# Fitting a minibinder to FlbY, edit by edit

The target is FlbY, a flagellar basal-body protein from Alphaproteobacteria: MNAASNAANNASNRVKDLIVITGRLADLLTRENRALREHRTPDVTALLEEKNTLSRVYESRVHRLSKISEKPQIMTQVNADLRERLRNLGEKVNGLMEDNAKLLKSAIEANRRVVEAIAEAVKSGQPGPGTYSANGSVDAGGNTAASQTTPISVNRSL

The starting design is a 63-residue minibinder: EEEEEDDDDDDDDDDIKEFIFQILVQLVFFKFWRLGARGGDDDDEVIERARRLARKLRRHFFR

This is the structural model for those sequences.
Amino acid sequence: MNAASNAANNASNRVKDLIVITGRLADLLTRENRALREHRTPDVTALLEEKNTLSRVYESRVHRLSKISEKPQIMTQVNADLRERLRNLGEKVNGLMEDNAKLLKSAIEANRRVVEAIAEAVKSGQPGPGTYSANGSVDAGGNTAASQTTPISVNRSL
Amino acid sequence: EEEEEDDDDDDDDDDIKEFIFQILVQLVFFKFWRLGARGGDDDDEVIERARRLARKLRRHFFR
């Protein structure tokens, strides 16, 4: 067994691994982008843990493959079908990432406008658009006594 | 009528260059995508910078 054969096998295995991970990330981003377009915030939140895990693995695999690619002769030994599959998936994921960034920006901007509207309403004396107040002031209307809890019963016994 | 054709196989070399270029683009897009997701810089500007870098890399790889 020689080092050149080991390097070619390693490169092929890294491409196969990246194909799998890129496909899983593409599927996740497709679901997240749909949920964002449909304003289904709980579904977006439910994907966060998997998104973070896949993103970390994807970066690791792409980075490792990019280092192997510094020796182009190794890449000629990776099956052309595998190279084409990865190229197509990579282009797909890049498009999904672009859509994802735009959709997230729109969602963040919409939230910022809501916060600004609440702040303006507070200055003018009008109620906000239904967001709970974080200032800690206790209004008895509608709140069934979060203040009912005595400090002892909330305390560290549980 | 066609008497001489180069049978040189430069297409394989271009395929490998394209593959390597695509790996680099994937890494660049991911890194800029992650920066945009954290809400640091303008997300549109970050992605557009990634696209400009990818175009510059393509020109260097392919003339």

The site is a stretch of FlbY helices. The binder's first helix runs along it, from Ile16 beside target Met75 to Trp33 beside target Met97 and Asn100. A loop and the second helix add salt bridges to target Lys105 and Glu98.

All structures and binding effects here are computed, and none is measured. Edits always refer to binder residues, and each variant is built on and compared with the running best.

## 1. p.Ile16His, p.Ile20Phe and p.Trp33Tyr

What do these edits do to binding strength?

Prediction: it decreases. Ile16 originally packs against target Met75, Thr76 and Arg83, Ile20 against target Ser69 and Pro72, and Trp33 hydrogen-bonds to target Asn100. The variant has no reliable placement, so we cannot tell which edit hurts.

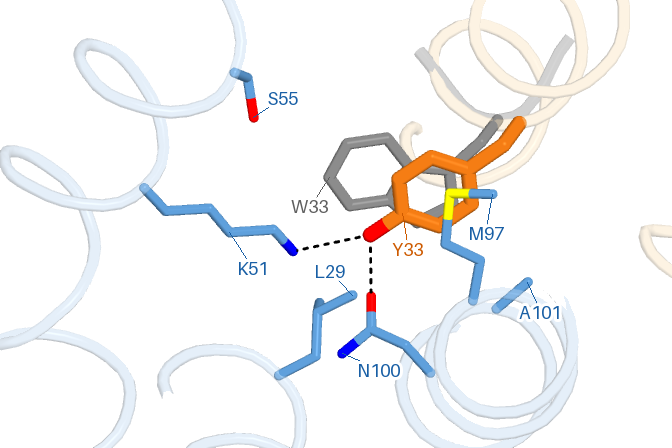
Position 33 with p.Trp33Tyr, near target Leu29, Met97 and Asn100 (old side chain gray, new orange, target residues blue). Only one of the repeated predictions is pictured each time, with dashes for its possible hydrogen bonds; the discussion ignores those that don't recur across predictions.

## 2. p.Leu27Phe

True or false: this variant binds less tightly than the running best.

Prediction: true. Leu27 rests on target Val62. A rigid aromatic ring may be too bulky there, though the modelled pose is too uncertain to show a clash.

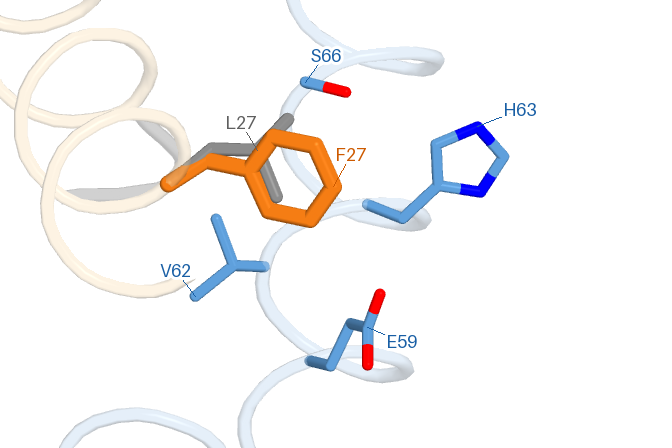
The p.Leu27Phe edit beside target Val62 and His63.

## 3. p.Phe19His, p.Leu24Ile and p.Arg51Leu

Do these edits raise, lower or preserve binding?

Prediction: they lower it sharply. Phe19 lies against target Met75, Arg83 and Leu86, while Leu24 only grazes target Ser66. Histidine is more polar than phenylalanine, and leucine cannot keep Arg51's salt bridge to target Glu98. Either loss could matter, but no dependable pose emerges.

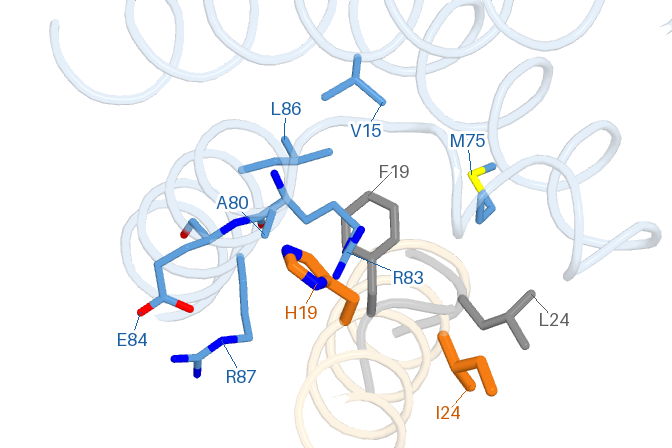
The p.Phe19His and p.Leu24Ile edits overlaid on the earlier pose, with target Met75, Arg83 and Leu86.

## 4. p.Gln26Ile

Will the target be bound less tightly after this edit?

Prediction: yes, less tightly. Gln26 sits against target Gly90. Isoleucine branches right next to the backbone, which may fit poorly where helices meet closely. Without a trustworthy pose, that remains a guess.

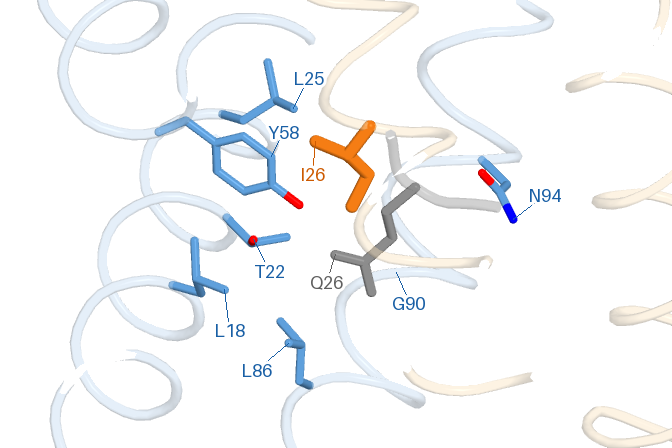
The p.Gln26Ile edit near target Tyr58 and Gly90.

## 5. p.Phe29Met and p.Lys31Arg

Would this pair be a step backward?

Prediction: no, a step forward. Lys31 only brushes target Glu59, whereas arginine packs against it and forms a salt bridge. Met29 touches target Asn94 more lightly than Phe29, and binder Asp42 loses its bridge to target Lys105. The new charge pair plausibly helps, but the edits are not separated. Both carry forward.

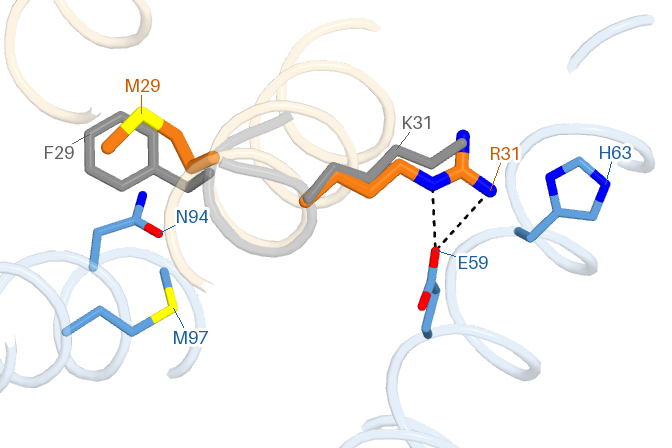
The p.Phe29Met and p.Lys31Arg edits with target Glu59, Asn94 and Met97.

## 6. p.Phe19Asp and p.Met29Leu

If the running best acquires these edits, which way does binding move?

Prediction: downward. Asp19 forms salt bridges with target Arg83 and Arg87 but gives up the ring's packing on target Met75 and Leu86. Leu29 makes the same light contacts as methionine. Exposed charge pairs probably cannot repay the lost hydrophobic contact.

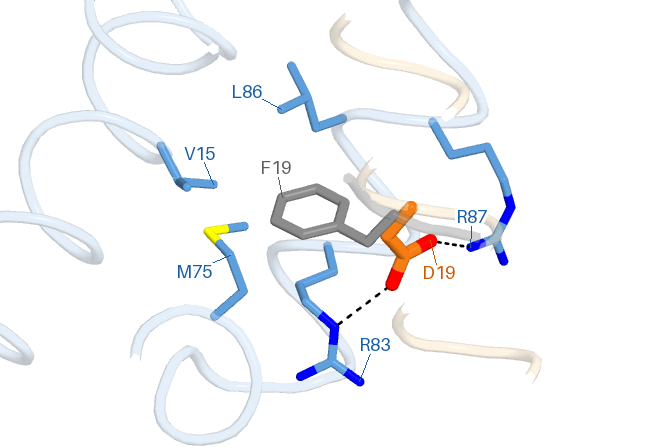
The p.Phe19Asp edit among target Met75, Arg83, Leu86 and Arg87.

## 7. p.Ile16Tyr and p.Phe30Ala

How does this pair affect binding strength?

Prediction: it decreases greatly. Phe30 spans target Leu25, Ser55, Tyr58 and Glu59, a space alanine cannot fill. Tyrosine, meanwhile, may crowd Ile16's spot by target Met75. The pose is unresolved, and either edit could be responsible.

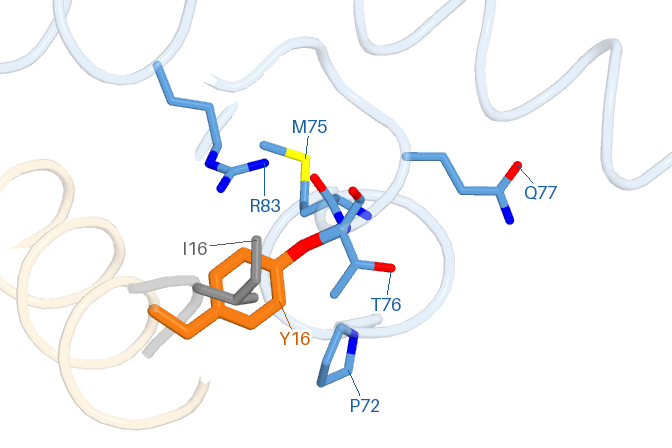
The p.Ile16Tyr edit near target Met75, Thr76 and Arg83.

## 8. p.Leu24Lys and p.Arg34Gln

True or false: this variant binds less tightly than the running best.

Prediction: false, binding is roughly equal. Position 24 skims target Ser66 with either side chain. Gln34 loses arginine's salt bridge to target Glu59, perhaps cheaply because binder Arg31 also pairs with that glutamate. Neither edit is kept.

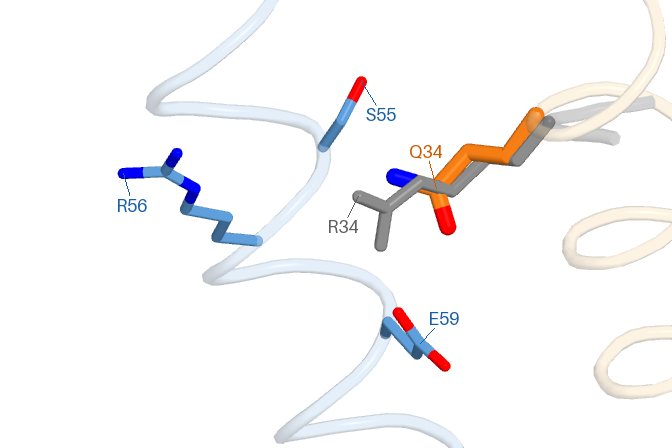
The p.Arg34Gln edit beside target Ser55 and Glu59.

## 9. p.Leu27Ala

Does this edit raise, lower or preserve binding?

Prediction: it lowers it. Leucine covers target Val62 and His63, but alanine reaches only Val62. Binder Arg31 also stops packing against target Glu59, suggesting that leucine supports its neighbor one turn along.

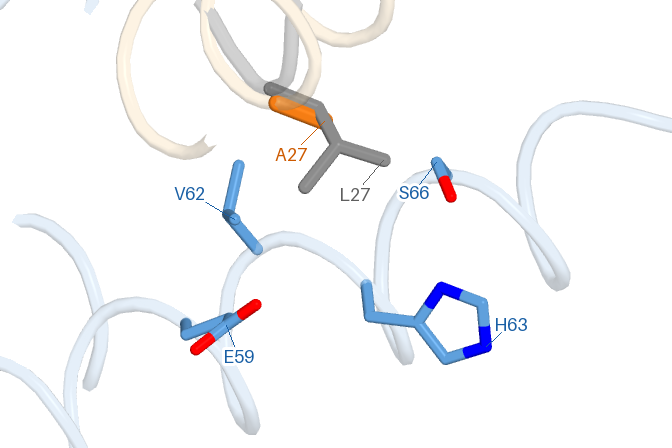
The p.Leu27Ala edit facing target Val62 and His63.

## 10. p.Leu27Ile and p.Asp44Pro

Will these edits loosen the hold on the target?

Prediction: yes, it loosens. Ile27 keeps target Val62 but misses His63. Binder Arg31 loses its bridge to target Glu59, and binder Gln22 leaves target Arg87. Position 44 has no lasting contact before or after. Leucine's shape seems to matter, although the proline may contribute.

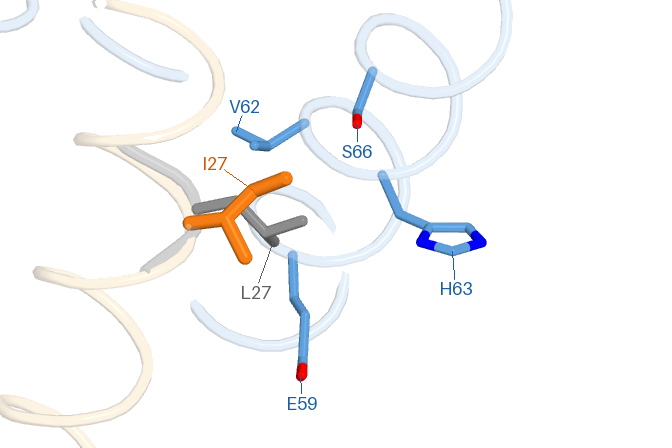
The p.Leu27Ile edit with target Glu59, Val62 and His63.

## 11. p.Asp43Pro

Would this edit set the binder back?

Prediction: no, it moves it forward. Asp43 hardly meets target Lys105, while proline packs on both Ala101 and Lys105. Binder Asp42 regains its bridge to Lys105 and binder Ile47 settles on target Ala101, though Arg31 loses some packing. Proline suits a helix's first turn and may steady this one while adding nonpolar surface. The edit is kept.

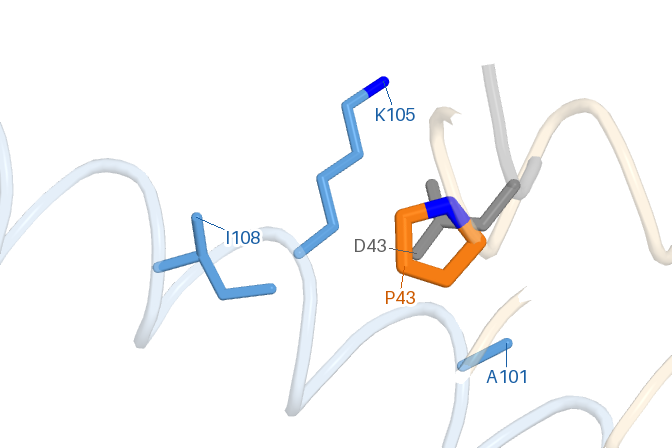
The p.Asp43Pro edit against target Ala101, Lys105 and Ile108.

## 12. p.Asp44Glu

Suppose the running best gains this edit: where does binding go?

Prediction: upward. Aspartate makes only glancing contacts. Glutamate, one methylene longer, packs on target Lys102 and forms a salt bridge with Lys105, and binder Ile47 gains target Met97. The charge is unchanged, so reach is the likely advantage. Glu44 joins the running best.

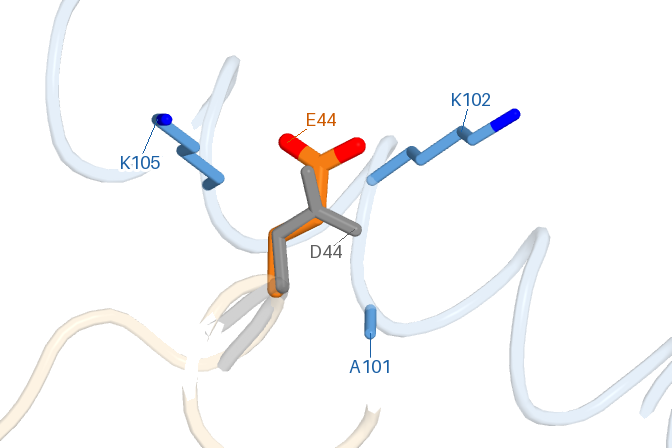
The p.Asp44Glu edit beside target Lys102 and Lys105.

## 13. p.Glu18Pro, p.Ile20Thr and p.Arg34Lys

What is their impact on binding strength?

Prediction: it decreases. Thr20 hydrogen-bonds to the backbone of target Ser69 but loses isoleucine's packing on Pro72 and Met75. Position 34 trades packing on target Ser55 for a bridge to Glu59. Position 18 has no stable target contact, though proline could strain the helix. Lost packing, strain or both may explain the drop.

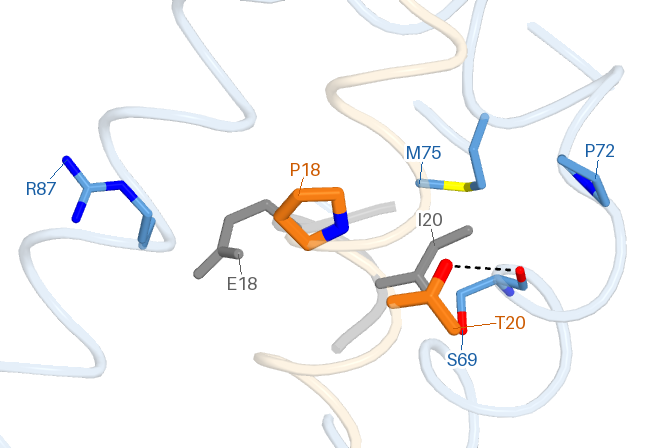
The p.Ile20Thr and p.Glu18Pro edits with target Ser69, Pro72 and Met75.

## 14. p.Trp33Tyr

True or false: this edit alone weakens binding.

Prediction: true. Tyrosine keeps the hydrogen bond to target Asn100 and adds one to target Lys51, but no longer reaches target Leu29. Tryptophan's larger ring apparently offers more than the extra polar bond does.

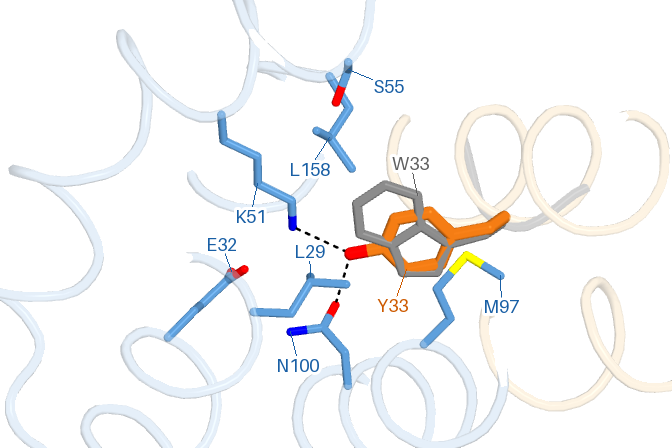
The p.Trp33Tyr edit among target Leu29, Lys51, Met97 and Asn100.

## 15. p.Ala37Ser and p.Pro43Ala

Is binding raised, lowered or preserved?

Prediction: lowered, by a lot. Pro43 packs on target Ala101, Lys105 and Ile108, and alanine keeps only Ala101. Binder Ile47 also loses target Met97. Position 37 stays at the fringe, near target Leu104. Given variant 11, removing the proline is the likelier cause.

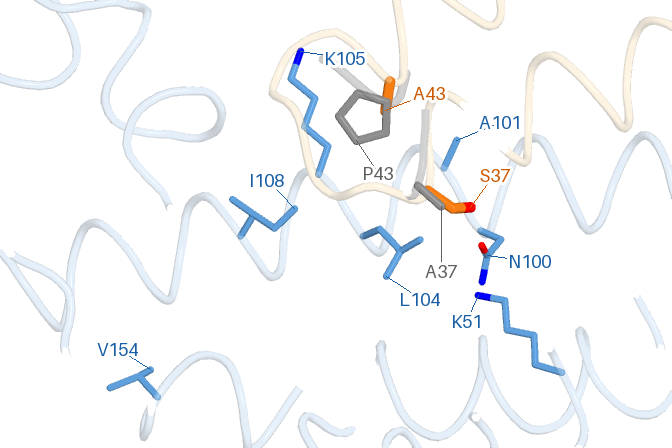
The p.Pro43Ala and p.Ala37Ser edits near target Ala101, Leu104, Lys105 and Ile108.

## 16. p.Leu27Ala

With Pro43 and Glu44 now in place, will this edit make binding less tight?

Prediction: yes, much less tight. Ala27 touches target Tyr58 and Val62 but loses His63. Binder Ile20, Ile23 and Gln26 lose target Pro72, Ser66 and Gly90 respectively, while new contacts form with target Val15 and Leu18. Leucine may act as a spacer that keeps the helix properly seated.

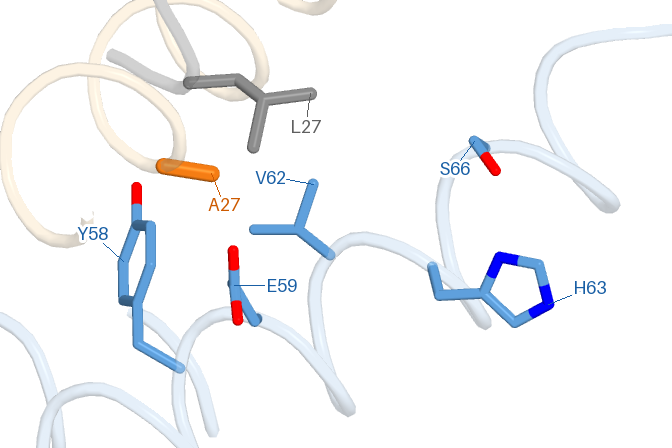
The p.Leu27Ala edit with target Tyr58, Val62 and His63.

## 17. p.Asp15Glu, p.Gln26Leu and p.Phe30Ile

Would this trio be a step backward?

Prediction: yes, a large one. Position 15 loses a faint contact with target Arg83. Leu26 meets target Tyr58 and Val93 instead of Gly90, and Ile30 gains target Leu25 and Met97 but loses Glu59. The binder shifts, pulling Ile20 off target Pro72. Losing the ring at 30 may unseat it, but no edit is isolated.

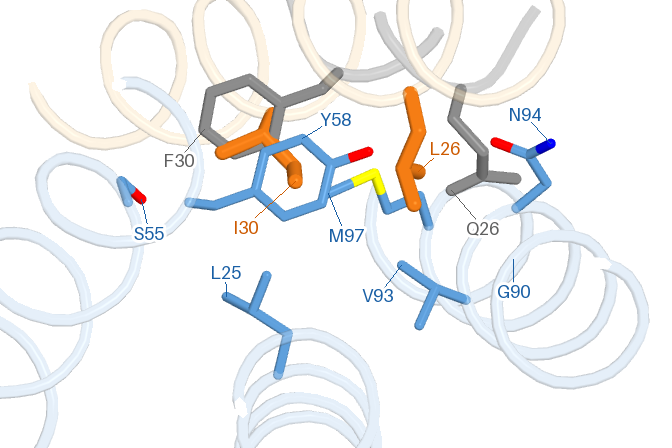
The p.Phe30Ile and p.Gln26Leu edits near target Leu25, Tyr58 and Val93.

## 18. p.Glu44Tyr

Which way would this edit move binding?

Prediction: downward. Tyrosine packs on target Lys102 and Lys105 but cannot replace glutamate's salt bridge. Binder Glu48 also ends up near target Glu98, a repulsive pairing. These lysines appear to prefer an acidic partner.

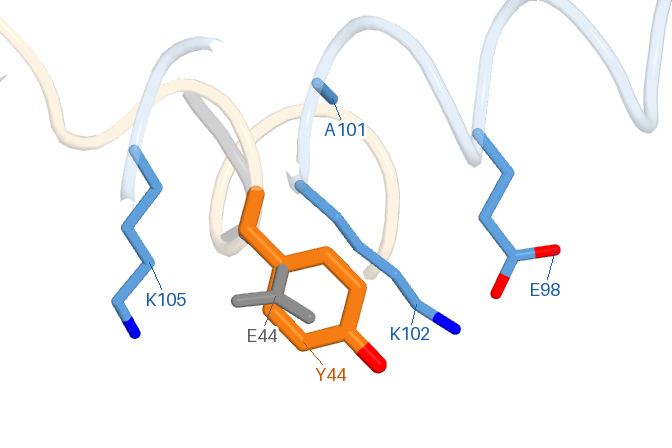
The p.Glu44Tyr edit beside target Glu98, Lys102 and Lys105.

## 19. p.Gln22Ser, p.Gln26Leu and p.Ala37Ser

What happens to binding strength with these edits?

Prediction: it increases. Leu26 keeps glutamine's contact with target Gly90 and adds Tyr58 and Val62. Ser22 still touches target Arg87, Ser37 remains peripheral, and binder Phe30 takes over target Met97 from Ile47. Leucine, which branches farther out than isoleucine, plausibly drives the gain. Yet it also appears in variant 17, so its benefit may depend on Phe30. All three edits are kept.

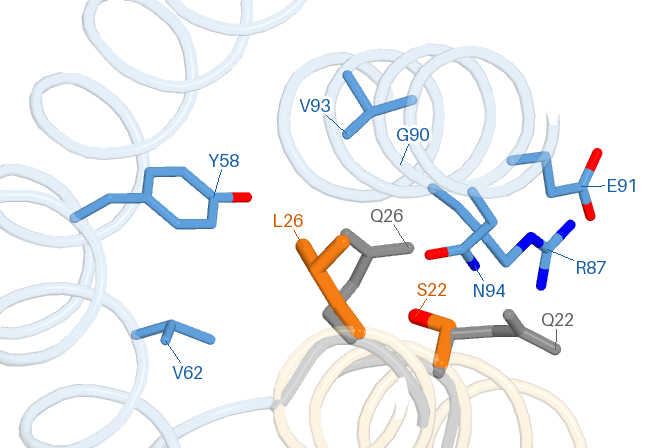
The p.Gln26Leu and p.Gln22Ser edits with target Tyr58, Val62, Arg87 and Gly90.

## The resulting design

Variant 19 is the overall best: EEEEEDDDDDDDDDDIKEFIFSILVLLVMFRFWRLGSRGGDDPEEVIERARRLARKLRRHFFR

It carries p.Gln22Ser, p.Gln26Leu, p.Phe29Met, p.Lys31Arg, p.Ala37Ser, p.Asp43Pro and p.Asp44Glu. Its interface is modelled with confidence, and it is predicted to bind far better than the starting design.

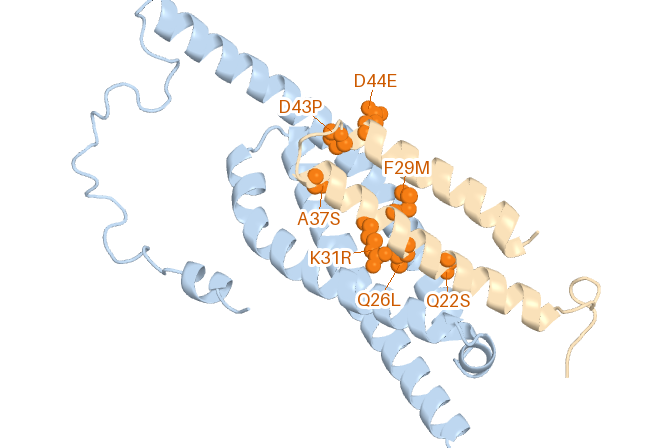
The final complex, with the target pale blue, the binder pale orange and changed side chains as orange spheres.

## What FlbY wants from a binder

The predictions favor a closely fitted hydrophobic stripe on the binder's first helix. Single edits support Leu27 over target Val62 and Trp33 reaching target Leu29 and Asn100. Combined edits suggest keeping Ile16, Phe19 and Ile20 around target Met75, and Leu26 and Phe30 around target Tyr58.

At the start of the second helix, they favor Pro43 against target Ala101 and the longer acid, Glu44, beside target Lys102 and Lys105. Arg31 facing target Glu59 also looks useful, while positions 24 and 34 seem more forgiving.

The predictions disfavor alanine or phenylalanine at 27, isoleucine at 26, and tyrosine at 33 or 44. Above all, they warn against giving up the stripe's packing for an extra hydrogen bond or salt bridge.